Minibinder design against a SiaC family regulatory phosphoprotein

Target, a SiaC family regulatory phosphoprotein domain-containing protein from Alphaproteobacteria (possibly a single domain of it): MTNLNIVATSRTPKITFKTKAGTLLIEGESYPEDVTGFYDPVFAAVNDYLKSPDAKLDVDIKLIYFNSSSARALMELLDMMDAAGAEGARVSIRWYCDGDDDITREFAEDISADIEHISIDIFELTRDD

Starting binder, 63 residues: DDIFRRFRRFIRRVRRKFRSIIDDSRDSDDSDSDARNRRRIFRLLQSLLAYRAYVIYRLRRAR

Modelled complex:
């Protein structure tokens, strides 16, 4: 299994997937011009990783902004991980929301209520304190 | 399962945010404040569209 590293742009987040450590970081802003082209490699890498027996994955989502097409991609990713959790994968997600962004926090909370087999916790994004 | 109640609650919260942005800007006449408020409105509209996508996604799965 190969690591996946995508450098952030002004329209797309940084993706850091370390397969030996079992960690995935999604960080930045997401409003790609081609949402499918950007996220399909991420879906493929995560899907392949979670096929391993007893897979364990720790996910950090630090999206300070995302558009509706990115939200759809994120929901698909969450469903993929939840389905793997139903098959025994151990996935823990930490979703960080800006403390001033109660709208995004409510969105994250509502989506999290639909998740059945993996762990999602929502945290306030901490800056230099 | 009560996706419509959640969506109505979300819409009410978005409406309050729109009102707050409008109230903050009514006596401000500098261009930086206007640009900042347009970005806030744009982001809020994107959040509404994201929730709509979530509702549609959820309804498909509930069939």
């Amino acid at each position: 299994m190969t690591n996946l590293n995508i450098v952030a742009t002004s329209r797309t987040p940084k993706i850091t997937f370390k397969t030996k450590a079992g960690t995935l970081l999604i960080e930045g802003e997401s409003y790609p011009e081609d949402v499918t082209g950007f996220y399909d490699p991420v879906f493929a890498a995560v899907n392949d990783y979670l096929k391993s027996p007893d897979a364990k994955l720790d996910v950090d989502i630090k999206l300070i902004y995302f558009n509706s097409s990115s939200a759809r991609a994120l929901m698909e990713l969450l469903d993929m991980m939840d389905a793997a959790g139903a098959e025994g994968a151990r996935v823990s997600i930490r979703w960080y929301c800006d403390g001033d962004d109660d709208i995004t926090r409510e969105f994250a909370e509502d989506i999290s209520a639909d998740i059945e087999h993996i762990s999602i916790d929502i945290f306030e994004l901490t800056r230099d304190d | 399962d009560d996706i419509f109640r959640r969506f109505r609650r979300f819409i009410r919260r978005v409406r309050r945010k729109f009102r707050s942005i409008i109230d903050d800007s009514r006596d401000s006449d500098d261009s930086d404040s206007d640009a900042r408020n347009r970005r806030r409105i744009f982001r809020l509209l994107q959040s509404l569209l994201a929730y709509r996508a979530y509702v549609i996604y959820r309804l498909r799965r509930a069939r």

The site on the target combined nonpolar helix residues (M75, I103, F107, I111), a set of acids (D79, D101, D102, E106, D110, D114) and the stretch from Y65 to R72. The binder faced it with two helices. All structures and outcomes here came from computational prediction and may not reflect real binding. Each candidate was made from, and compared with, the best design up to that point, called the reference. Mutated residues are always the binder's, and the partners they touch are the target's.

The first candidate combined Y51→M, A53→Y and Y57→H on the second helix. Y51 had packed against the target's F107 and hydrogen bonded to D110, A53 had grazed M75, and Y57 had lain on M75 and E76 with a hydrogen bond to D79. When these mutations were made, predicted binding went down sharply. No reliable bound arrangement emerged. Losing both tyrosines and crowding position 53 were plausible causes, but their effects could not be separated.

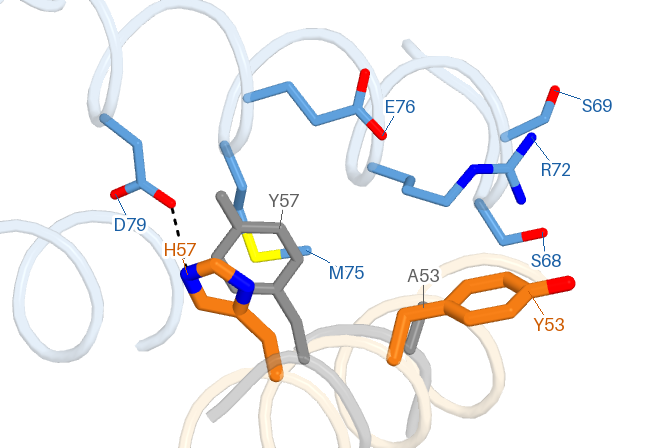
Y57→H and A53→Y near the target's R72, M75, E76 and D79, with old side chains gray, new ones orange and target residues blue. Throughout, dashed lines are the polar contacts of just the one model drawn; the description keeps to bonds found in a majority of the models.

The next candidate made Y51→I alone, replacing the tyrosine that met the target's F107 and D110. The bottom line was much poorer predicted binding, again without a dependable placement on the target. Isoleucine is nonpolar but has neither a ring nor a hydroxyl, so the position probably needed tyrosine's reach and its ability to both pack and hydrogen bond.

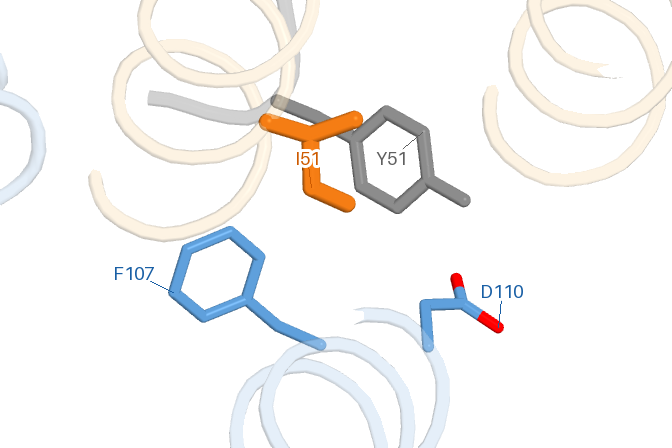
Y51→I beside the target's F107 and D110.

A50→N changed a small residue on the second helix that had rested against the target's F107. Relative to the reference, this made a better predicted binder, and the mutation was carried forward. N50 kept the F107 contact, added packing on F66 and A71, and hydrogen bonded to the backbone of F66 and S68. Its short amide appeared well suited to pairing with main-chain groups that alanine could not satisfy.

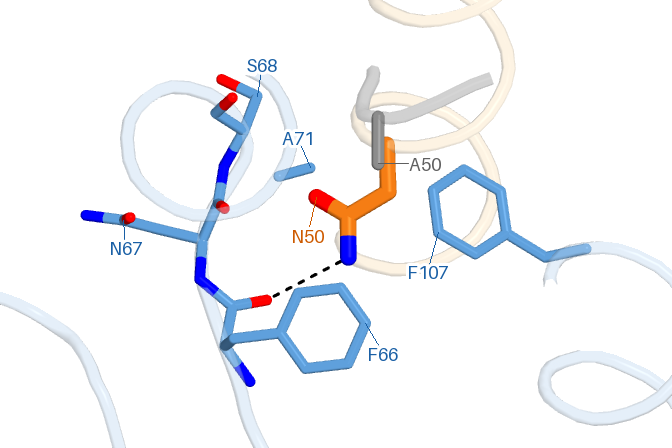
A50→N among the target's F66, N67, S68, A71 and F107.

R60→E reversed a charge late in the second helix, where the arginine had made no lasting contact. Grafting it onto the reference improved the modelled grip on the target, and it joined N50 in the reference. E60 formed a salt bridge with the target's R72, a basic spot in a largely acidic site. That pairing seemingly outweighed a cost next door, where the binder's R61 lost its salt bridge to D79 and sat near the like charge of R72.

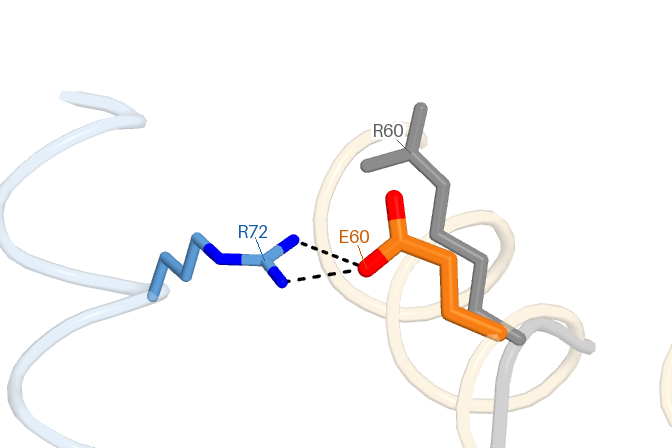
R60→E with the target's R72.

S47→R lengthened a serine that had only brushed the target's I103 and T104. With this mutation, expected binding went down, and the reference stood. R47 packed on D101 and I103 and formed a salt bridge with D101, while the binder's N50 lost touch with F107. The contacts did not clearly explain the decline, but an added salt bridge was evidently no guarantee of improvement.

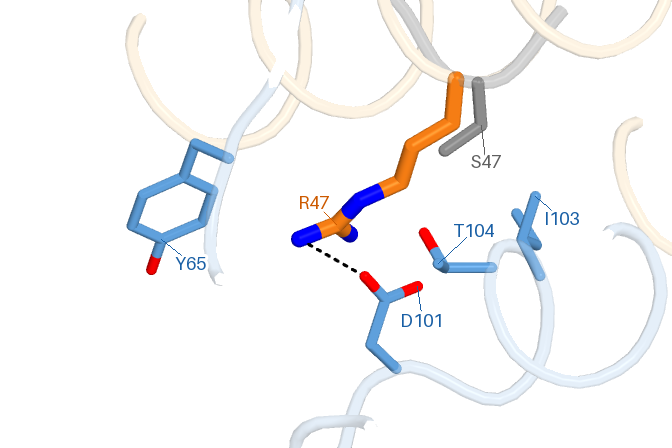
S47→R near the target's Y65, D101, I103 and T104.

Another candidate joined F10→Q, A53→S and Y57→L. F10, on the first helix, had packed on the target's I103 and E106, A53 had lightly touched S68 and M75, and Y57 had spanned R72, M75, E76 and D79. The net result was far poorer predicted binding. Q10 kept the same partners and S53 remained marginal, but L57 held only M75 and could not hydrogen bond to D79. The binder's R6 and K17 also rearranged their contacts. The lost tyrosine was the likeliest cause, though it was not tested alone.

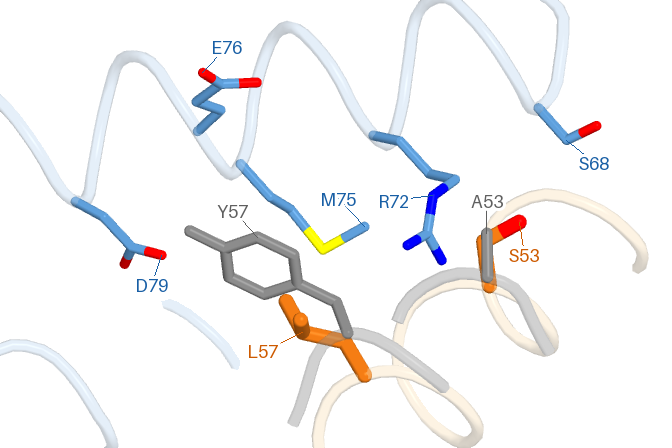
Y57→L and A53→S near the target's S68, R72, M75, E76 and D79.

Y54→R replaced a central tyrosine that had packed on the target's M75, F107 and I111 and hydrogen bonded to D114 and the backbone of D110. Compared with the reference, the candidate was a far poorer predicted binder, and no trustworthy complex was obtained. Arginine might have suited the nearby acids, but it probably could not stand in for an aromatic ring on the nonpolar patch between them.

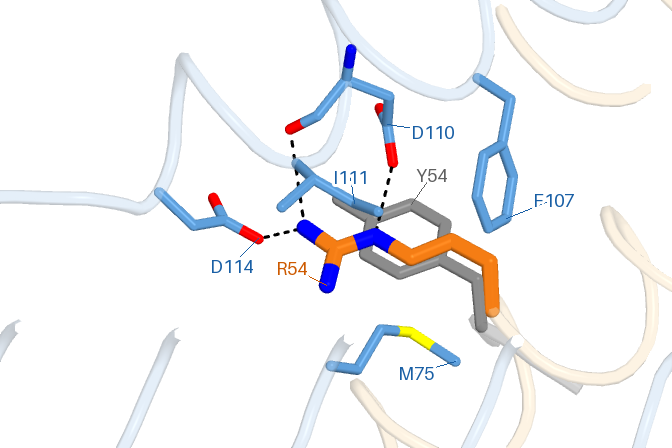
Y54→R among the target's M75, F107, D110, I111 and D114.

F42→R swapped a second-helix phenylalanine that had no regular partner on the target. Adding it left the predicted grip about unchanged, and it was not kept. R42 found no partner either. The binder's L49 backbone and N50 gained hydrogen bonds to the target's S68, without evident benefit.

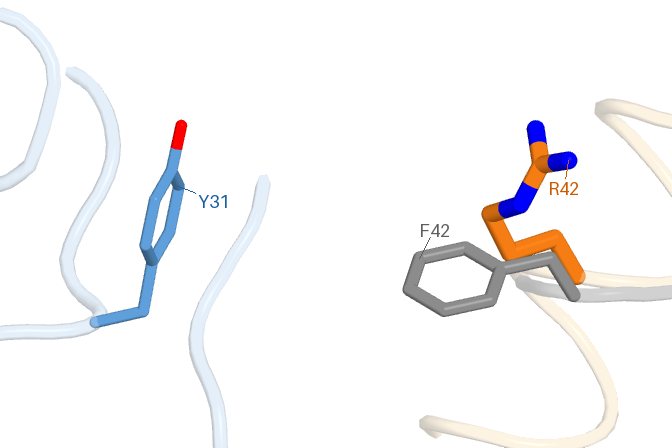
F42→R near the target's Y31.

K17→Q, R43→I and R58→Q together removed positive charge from both helices. K17 had paired with the target's D102, R43 with D98 and D101 while packing on Y65, and R58 with D114. With these mutations in place, computed binding fell steeply. Q17 merely packed on I103, I43 made no stable contact, and Q58 kept a hydrogen bond to D114. The binder's R61 regained its bridge to D79, which did not compensate. The acidic rim appeared to favor these basic residues as a group, although their separate shares were unknown.

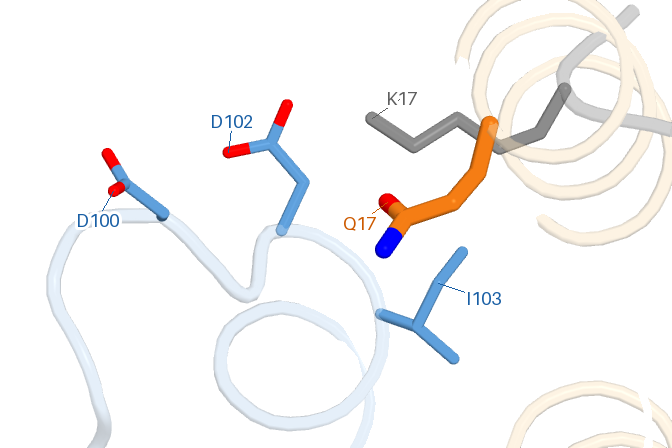
K17→Q near the target's D100, D102 and I103.

The following candidate carried F10→L, L44→F and E60→I. F10 had touched the target's I103 and E106, L44 had packed on I103, and E60 had paired with R72. The upshot was much poorer predicted binding, with no credible docked structure. Isoleucine could not keep the salt bridge, and a larger residue at 44 may have crowded I103, but no single mutation could be blamed.

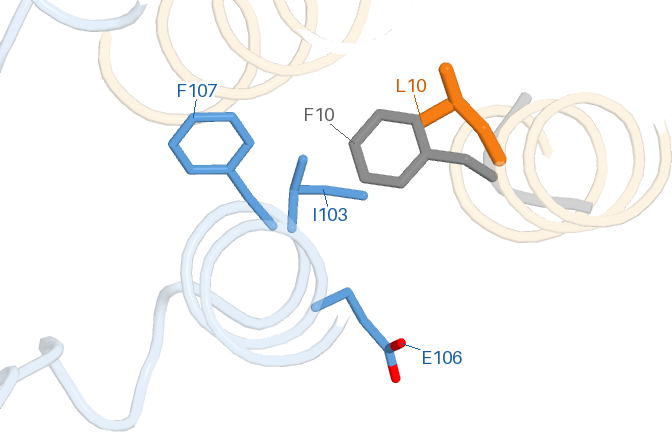
F10→L beside the target's I103, E106 and F107.

N50→L put a nonpolar side chain of similar size in place of the asparagine that bonded to the target's backbone at F66 and S68. Against the reference, this made a far poorer binder in the prediction. L50 touched only F66, losing the hydrogen bonds and the packing on A71 and F107. The binder's F10, Q46 and Y54 each shed a contact too. This supported the inference that the amide, more than added bulk, had made asparagine useful.

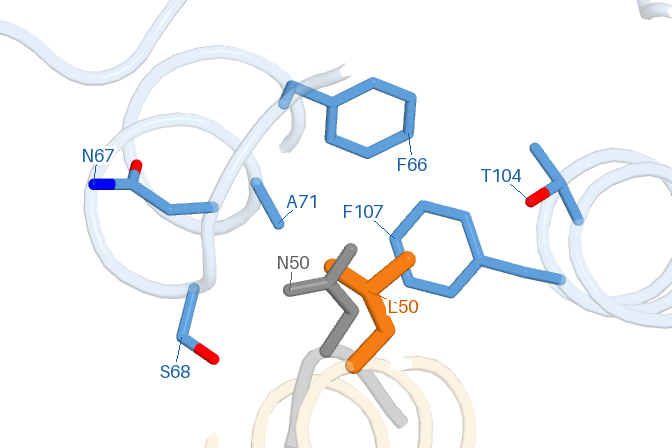
N50→L among the target's F66, N67, S68, A71, T104 and F107.

D23→R reversed a charge on the first helix, at a residue that did not engage the target. Placing it on the reference left the expected grip essentially the same, and it was set aside. R23 was also out of contact, suggesting that extra positive charge did little away from the site.

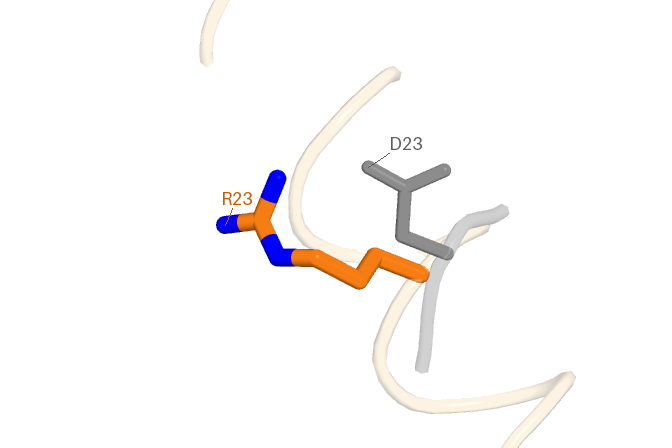
D23→R, with no target residue close enough to draw.

R61→K altered the arginine lying near the target's R72. When it was made, predicted binding stayed about level, and the reference kept R61. K61 no longer sat close to R72 but only skimmed D79. Neither residue held a salt bridge in this background, which may explain why they were interchangeable.

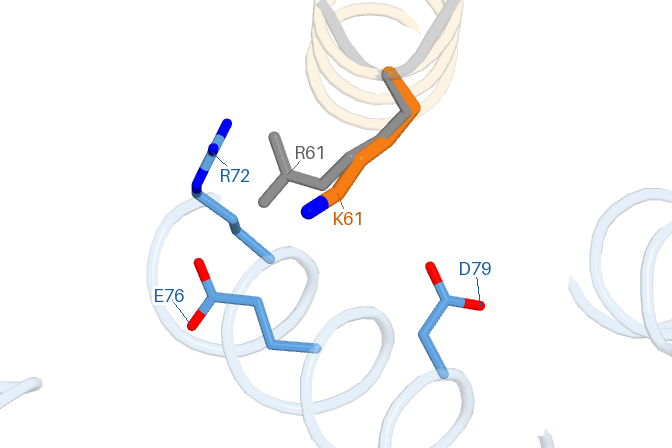
R61→K near the target's R72, E76 and D79.

S47→T, N50→F and A53→H enlarged neighboring residues along one face of the second helix. S47 had grazed the target's I103 and T104, N50 had bonded to the backbone of F66 and S68, and A53 had grazed S68 and M75. The overall result was far poorer modelled binding, and the binder found no convincing position. Loss of the amide fitted the leucine result at 50, though crowding from any of the mutations could have contributed.

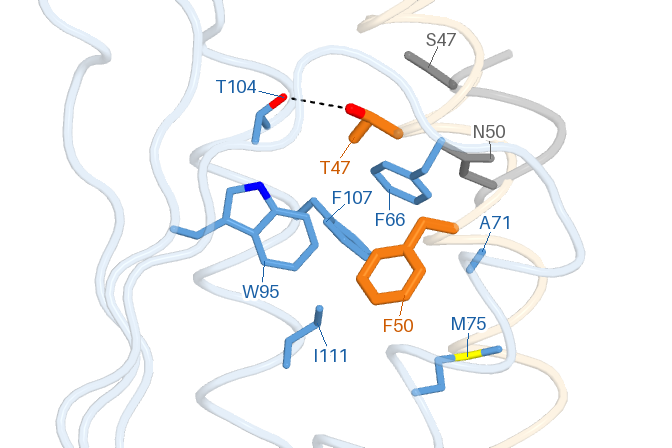
N50→F and S47→T near the target's F66, A71, M75, T104 and F107.

F10→V, D34→I and S47→R were then combined. F10 had packed on the target's I103 and E106, D34 had been clear of the interface, and S47 had barely reached I103 and T104. Relative to the reference, the candidate was a better predicted binder, and all three mutations were carried forward. V10 packed on I103 alone, I34 touched nothing on the target, and R47 again bridged to D101. The binder's Y51 gained packing on E106, R6 moved its salt bridge from D114 to D110, and N50 lost F107. Since S47→R alone had been unfavorable, the gain probably depended on the other mutations. The smaller valine may have let the helices settle differently, but it was never isolated.

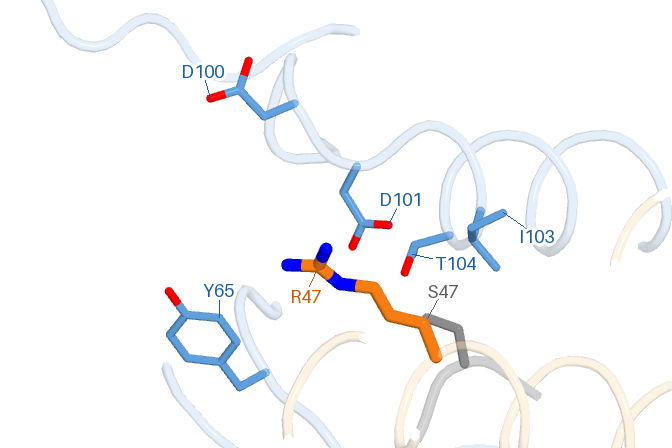
S47→R with the target's Y65, D100, D101, I103 and T104.

S25→I, D32→E and S33→R changed residues near the junction of the helices, none of which had held on to the target. Grafted onto the new reference, they left its predicted grip much as it was and were not retained. The replacements also stayed out of contact, consistent with a tolerant region remote from the site.

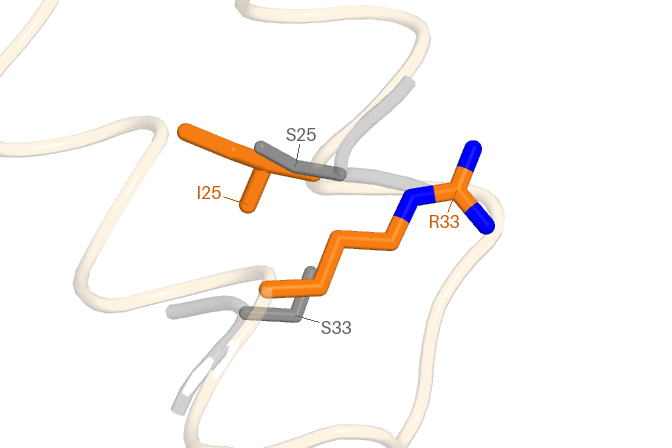
S25→I and S33→R, with no target residue near enough to show.

R47→A removed the arginine that packed on the target's I103 and formed a salt bridge with D101. With this mutation, expected binding stayed about the same, so the reference kept R47. A47 still packed on I103, and the binder's Q46 picked up F66. The bridge to D101 thus seemed dispensable, a further sign that arginine had not driven the earlier gain.

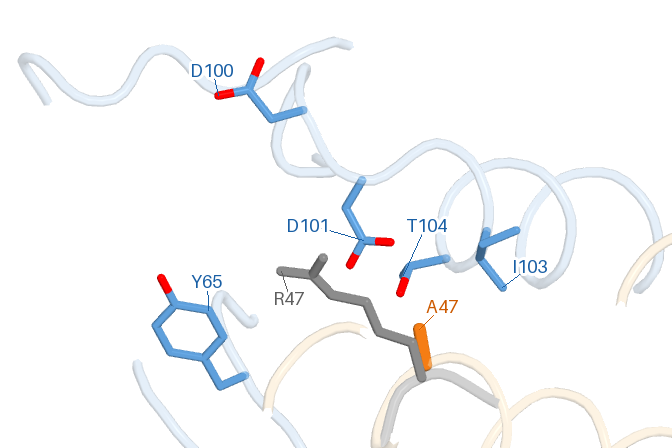
R47→A near the target's Y65, D100, D101, I103 and T104.

The best design overall carried F10→V, D34→I, S47→R, A50→N and R60→E. It was predicted to bind far better than the starting binder, with a confidently modelled interface.

Final binder: DDIFRRFRRVIRRVRRKFRSIIDDSRDSDDSDSIARNRRRIFRLLQRLLNYRAYVIYRLERAR

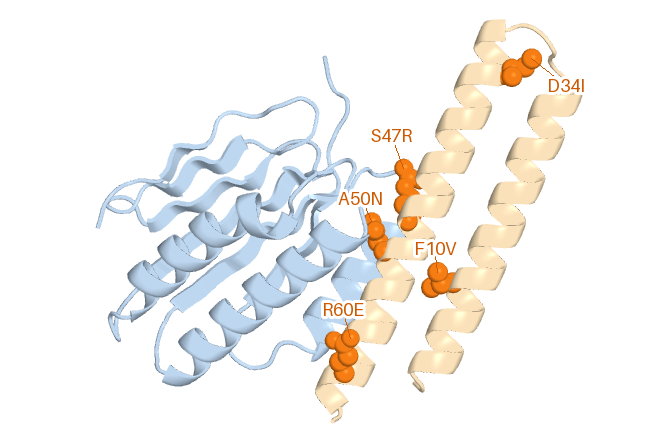
The final complex, with the target pale blue, the binder pale orange and side chains that differ from the start as orange spheres.

The predictions favored a second helix that laid tyrosines across the target's M75, F107 and I111 patch while hydrogen bonding to the acids around it: Y51 to D110, Y54 to D114 and Y57 to D79. Single mutations supported Y51 and Y54, whereas the evidence for Y57 came from combinations. They also favored a short amide at binder position 50 for the backbone of the target's F66 and S68, and an acid at 60 opposite R72. The best design covered the target's I103 with V10 and V14, and met the acidic rim with R6, R13, K17 and R58, while R43 engaged Y65.

The predictions disfavored replacing the tyrosines, putting large nonpolar residues at 50, and stripping K17, R43 and R58 together. Larger residues at 53 appeared only in combinations that fared badly. Arginine was not needed at 47, and the mutations tried at binder positions 23, 25, 32, 33, 42 and 61 made little predicted difference.